Editing a minibinder against a Bacteroidota cAMP-binding domain

The target is a Bacteroidota cAMP-binding domain, from CRP or a regulatory subunit of cAMP-dependent protein kinases.

Target sequence: MKELYDHICKFIDLNDAEFEAVASYFERVSLRKKDIIYRAGDKTLDHYFVINGCMHMYFINDRGAEQTIQFAIKDWWITDYLAFQHKTVSEFYIQAVEPSDVLRISGPKQEELLKRFPQMETYFRTIYQIAYGAALMRMKYIFDYSKEEIYFKFRDAFPDFVQSVPQYLVATFLGLSPEYVSKLRRKSTS

Starting binder: MTLEEIKAEFEKMTPDELIDEFLDLLARVFNDLTRETIKLFSAAHEVIQERIARGEMDEWFRRRR

Folding the sequences together gives this model.
Amino acid sequence: MKELYDHICKFIDLNDAEFEAVASYFERVSLRKKDIIYRAGDKTLDHYFVINGCMHMYFINDRGAEQTIQFAIKDWWITDYLAFQHKTVSEFYIQAVEPSDVLRISGPKQEELLKRFPQMETYFRTIYQIAYGAALMRMKYIFDYSKEEIYFKFRDAFPDFVQSVPQYLVATFLGLSPEYVSKLRRKSTS
Amino acid sequence: MTLEEIKAEFEKMTPDELIDEFLDLLARVFNDLTRETIKLFSAAHEVIQERIARGEMDEWFRRRR
């Protein structure tokens, strides 16, 4: 729980007593590599905070391949925000890429938390803005840049992600093949 | 700077400039998470959303369908 407290306090002021109550709304879940915490169509979609490891959200495309549309590492949140906000089922899967620990909160519990601790509205509003920003970035990269430009722009903007996230997920997230990204990485190091 | 002053600076930008600045601020939030970077990032987001509501970003999004 200290990881969540430290993260929240970068955005808002929250004292120890307030955080103890906030923490009571969350459940810690340990996941092995490839464990799926949400399957497309499941009734209960939660909001997830990554303590450690790496999570991704994907759909199965027409060719039967996994297409990653979002990922999260330490201190990131992940969910299908449209489905979560509207309390609908999601068409996506949320899965651990590697052994991971996450905190989860249901929509009803998050609404209850926000009623009790209104200052948490500012925190989650900012988290949602970041999720919007990530989606907007992906759209711009895919439509505005060449395949070579996309990889290097992402690496330069998010160096810690490129180092922390498996290369094949970075590739799929950017709409590139893993083989192509591997080629680009060798080119830049030689 | 006040929030209103920050937003006024963003309002001077074209749609392309504003989106590019917003994405630069997104990267800054990830690389240097502080109250100041969050404030700038959130202000840029607010200006973008207000422009979307007024239809002032329609062409930017249409080009990326």

All structures and binding effects here come from computation rather than measurement.

Design 1. The binder is changed by R35G, F41Y and S42T. Its Arg35 hydrogen-bonds to the target backbone from Cys9 to Ile12 and forms a salt bridge with target Asp13; Phe41 lies against target Gln129 and Ile130, and Ser42 hydrogen-bonds to that glutamine. What follows for predicted binding is severe impairment. No reliable pose emerges. Losing the arginine's network is a plausible cause, though the edits cannot be separated.

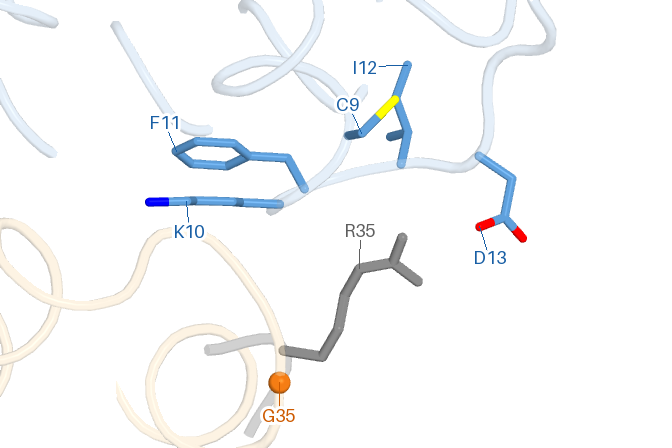
R35G overlaid on the earlier pose, with the old side chain gray, the new residue orange and target Cys9 to Asp13 blue. Dashes in these pictures mark polar contacts in a single prediction; the text counts only contacts that most of the models share.

Design 2. V29H, R35E and S42Q replace the binder's Val29, which grazes target Ile130, and the same arginine and serine. In this mutant, modelled binding is greatly diminished. Its placement is uncertain, but glutamate cannot donate arginine's hydrogen bonds and may repel target Asp13.

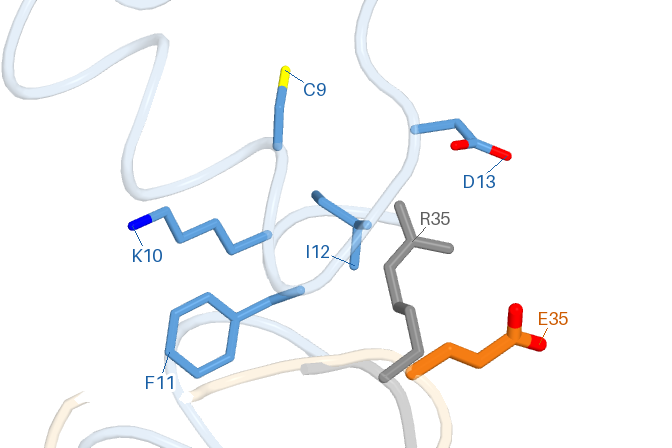
R35E overlaid on the earlier pose, beside target Cys9 to Asp13.

Design 3. The edits are A27E, F30Y and E46K. Binder Ala27 touches target Ala157 and Phe158, Phe30 nestles among target Trp76, Ile130 and Phe158, and Glu46 has no steady partner. I'd call this a heavy loser for predicted binding. Tyr30 keeps its neighbours and Lys46 stays unengaged, but Glu27 loses target Phe158, and binder Arg35 loses its hydrogen bond to target Phe11. A larger, charged residue may fit position 27 poorly.

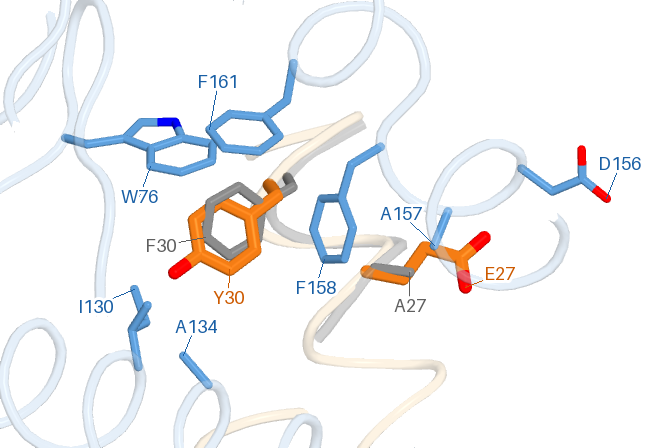
F30Y and A27E near target Trp76, Ile130, Ala157 and Phe158.

Design 4. The binder is changed by I38Q, where isoleucine rests against target Phe11. The predicted consequence is a large impairment. No dependable complex is found, suggesting that a polar amide cannot replace this hydrophobic contact.

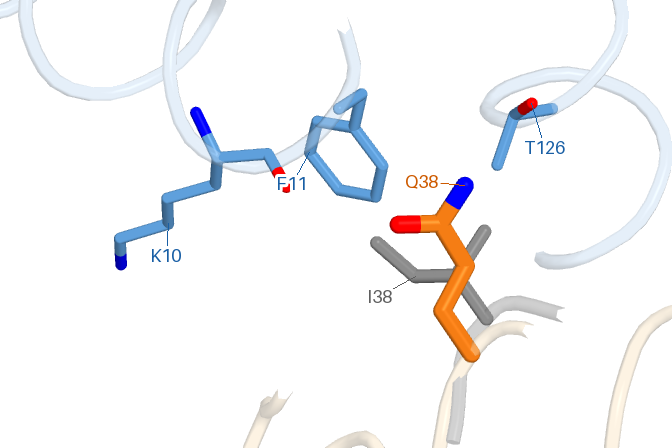
I38Q with target Lys10, Phe11 and Thr126.

Design 5. H45Y replaces a histidine in the binder's third helix that lies against target Gln129 and Tyr132. The mutant's computed binding is enhanced, and it becomes the running best. Tyr45 keeps both partners, although binder Arg35 loses its hydrogen bond to target Phe11. The larger ring may cover this surface better.

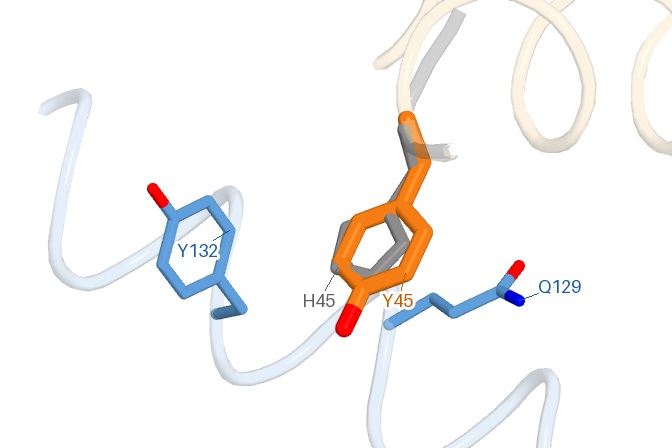
H45Y beside target Gln129 and Tyr132.

Design 6. F30Y, L33M and Y45R come together. Binder Phe30 sits among target Trp76, Ile130, Phe158 and Phe161, loop residue Leu33 meets target Lys10 and Phe11, and Tyr45 covers target Gln129 and Tyr132. I'd judge the set a major loser for expected binding. With no trustworthy pose, blame is uncertain, though giving up the ring at 45 may contribute.

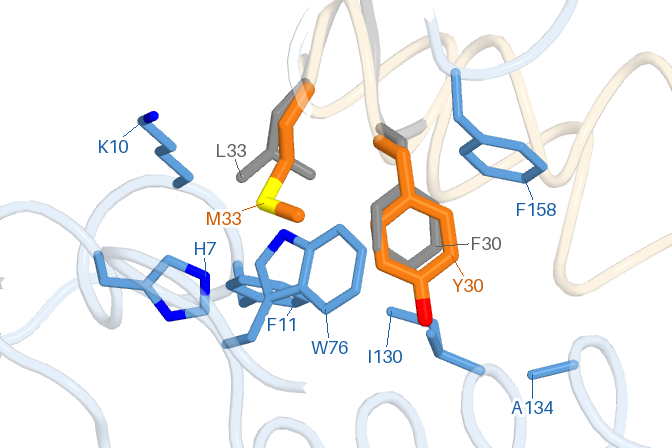
F30Y and L33M near target Lys10, Phe11, Trp76 and Phe158.

Design 7. The binder receives L26A, A27I and F41Y. Its Leu26 touches target Ile130, Gly133, Met137 and Phe158; Ala27 meets target Ala157 and Phe158, and Phe41 target Gln129 and Ile130. A steep fall in predicted binding follows. Ile27 adds target Met137 and Tyr41 gains hydrogen bonds to the target backbone, but Ala26 only brushes Met137, and binder Phe30 loses target Ile130. The additions probably cannot repay the hollow left by leucine.

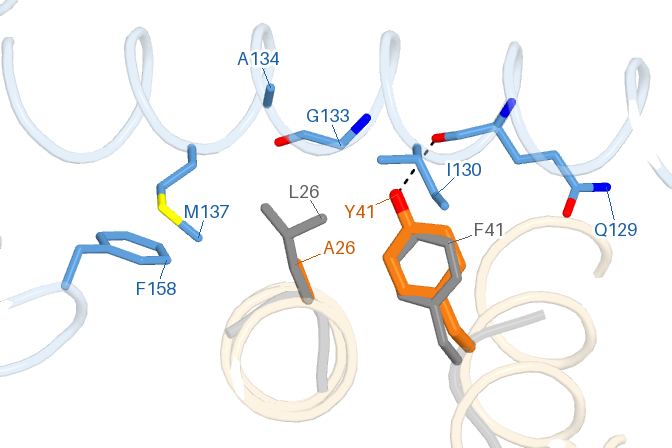
F41Y and L26A with target Gln129, Ile130, Gly133 and Met137.

Design 8. N31L replaces an asparagine in the binder's second helix that hydrogen-bonds to the backbone of target Ala157. For this mutant, predicted binding is sharply diminished. The binder cannot be placed reliably, perhaps because leucine's side chain cannot supply that bond.

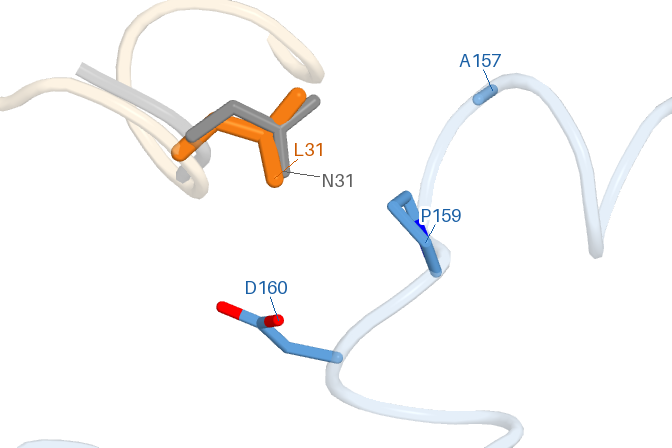
N31L overlaid on the earlier pose, near target Ala157, Pro159 and Asp160.

Design 9. The edits are F30Y, I52E and R65Q. Binder Phe30 occupies the target's aromatic patch around Trp76, while Ile52 and Arg65 only skim target Tyr132 and Phe143, respectively. I'd call this a winner for predicted binding, and all three edits join H45Y in the running best. Each keeps its contacts; binder Val29 settles against target Ile130, while Leu26 loses target Met137. These contacts do not explain the gain or single out an edit, but Tyr30 is evidently tolerated here.

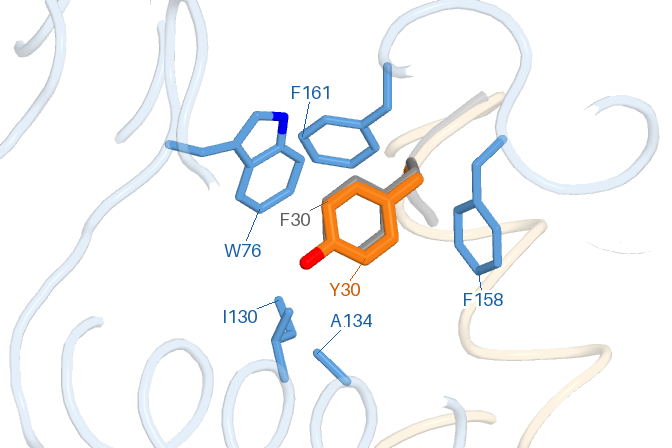
F30Y among target Trp76, Ile130, Phe158 and Phe161.

Design 10. The binder is changed by F41Q, removing a ring that rests on target Gln129 and Ile130. What follows is greatly impaired binding in the model. No convincing pose remains, and glutamine probably lacks the broad nonpolar face this spot needs.

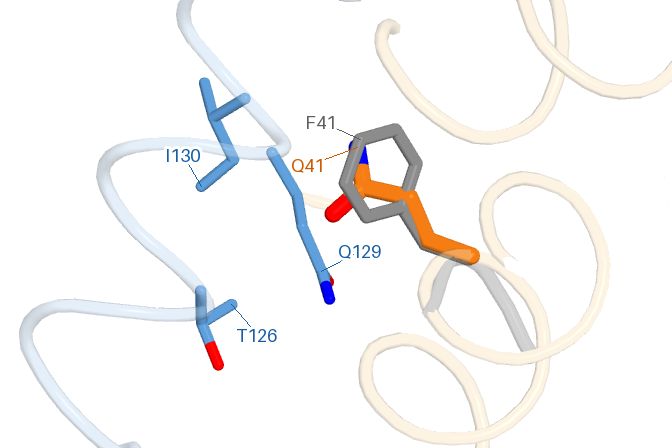
F41Q overlaid on the earlier pose, near target Thr126, Gln129 and Ile130.

Design 11. N31P again replaces the binder asparagine bonded to target Ala157. The mutant's expected binding is much diminished. Pro31 merely grazes target Asp160, and binder Tyr30 loses target Ile130. Proline may distort the helix, but the missing hydrogen bond would explain both this result and N31L.

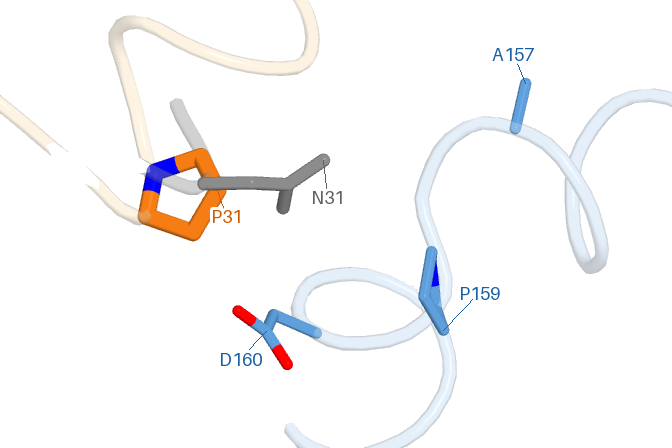
N31P near target Ala157, Pro159 and Asp160.

Design 12. L23Y alters a binder leucine lying against target Met137 and Lys140. I'd rate it a loser for computed binding, by a wide margin. Tyr23 adds target Leu136, and some contacts form elsewhere, but binder Ile19 loses Leu136, Phe22 loses target Tyr132, and Asp20 loses its salt bridge to Lys140. The bulky ring seems to displace its neighbours.

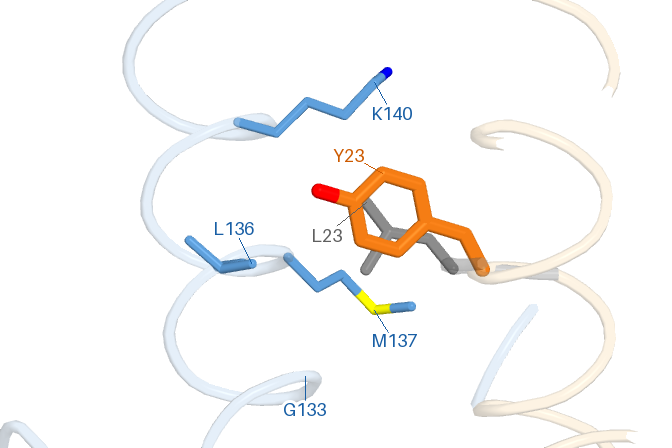
L23Y with target Gly133, Leu136, Met137 and Lys140.

Design 13. The binder takes L26R, F61M and R64D. Its Leu26 meets target Ile130, Gly133 and Phe158; Phe61 touches target Leu136; Arg64 lies along target Met139 and Phe143, near Lys140, and pairs with Asp144. Severe impairment of predicted binding follows. The pose is unresolved. Burying a charge at 26 and reversing one at 64 are both plausible causes.

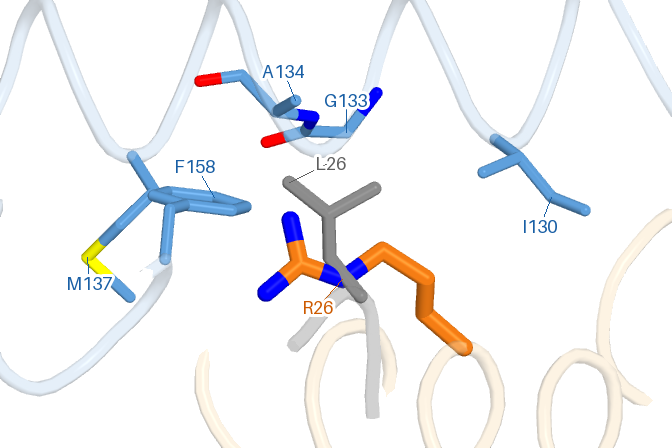
L26R among target Ile130, Gly133, Met137 and Phe158.

Design 14. Y30N, T34I and Y45L replace the binder's Tyr30 in the aromatic patch, Thr34 at the fringe of target Lys10, and Tyr45 against target Gln129 and Tyr132. In this mutant, modelled binding is strongly diminished. No reliable arrangement appears, possibly because two broad rings disappear at once.

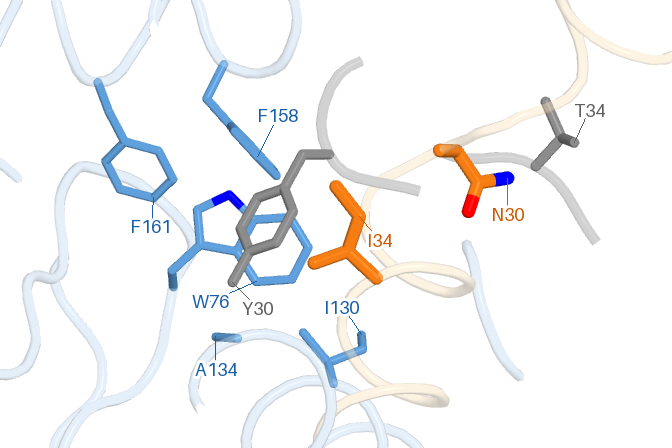
Y30N and T34I overlaid on the earlier pose, with target Trp76, Ile130, Phe158 and Phe161.

Design 15. The edits are L23I, Q49M and R51K. Binder Leu23 touches target Met137 and Lys140, Gln49 hydrogen-bonds to target Tyr132, and Arg51 has no lasting contact. I'd call them roughly neutral for predicted binding, so the running best stands. Ile23 keeps both partners, Met49 trades the hydrogen bond for nonpolar contact, and Lys51 stays free. Despite contact shifts at binder Leu26 and Tyr30, similar side-chain sizes probably preserve the fit.

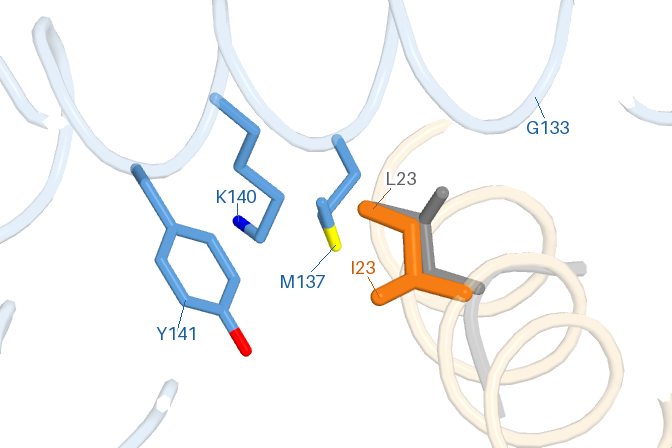
L23I beside target Met137 and Lys140.

Design 16. The binder is changed by S42M, where serine hydrogen-bonds to target Gln129. What follows is a large drop in predicted binding. Met42 leans on target Thr126 instead, and binder Leu26 loses target Phe158. The site appears to suit a small polar side chain.

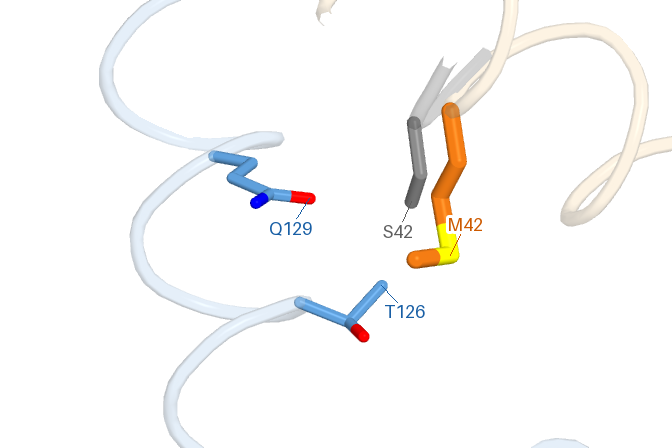
S42M near target Thr126 and Gln129.

The overall best is design 9, which carries F30Y, H45Y, I52E and R65Q. Its interface is confidently modelled, and its predicted binding is far better than the starting binder's.

Final sequence: MTLEEIKAEFEKMTPDELIDEFLDLLARVYNDLTRETIKLFSAAYEVIQEREARGEMDEWFRRRQ

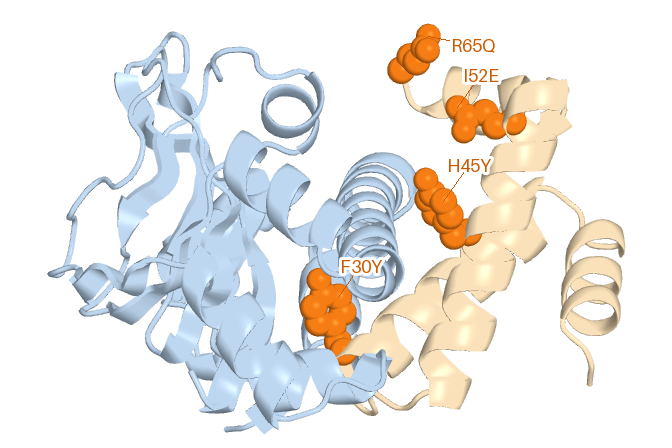
The final complex, with the target pale blue, the binder pale orange and side chains that differ from the start as orange spheres.

The predictions favor a hydrophobic core supplied by the binder's second and third helices. It comprises Leu26 against target Ile130 and Phe158, an aromatic ring at 30 by target Trp76, Ile38 on target Phe11, and Phe41 over target Gln129 and Ile130. Binder position 23 suits leucine or, apparently, isoleucine. Tyrosine at 45, against target Gln129 and Tyr132, is the only gain traced to a single edit.

Around that core, they favor specific polar partners: binder Asn31 for the backbone of target Ala157, Ser42 for target Gln129 and, on evidence from combined edits, Arg35 for target Cys9 to Asp13. The best model also keeps salt bridges from binder Asp20 and Arg64 to target Lys140 and Asp144, respectively.

The changes to avoid are polar or charged replacements at binder positions 26, 38 and 41, a cavity at 26, added bulk at 23 and perhaps 27, and loss of the hydrogen-bonding side chains at 31, 35 and 42. Extra contacts alone do not promise better predicted binding, especially when they displace existing ones.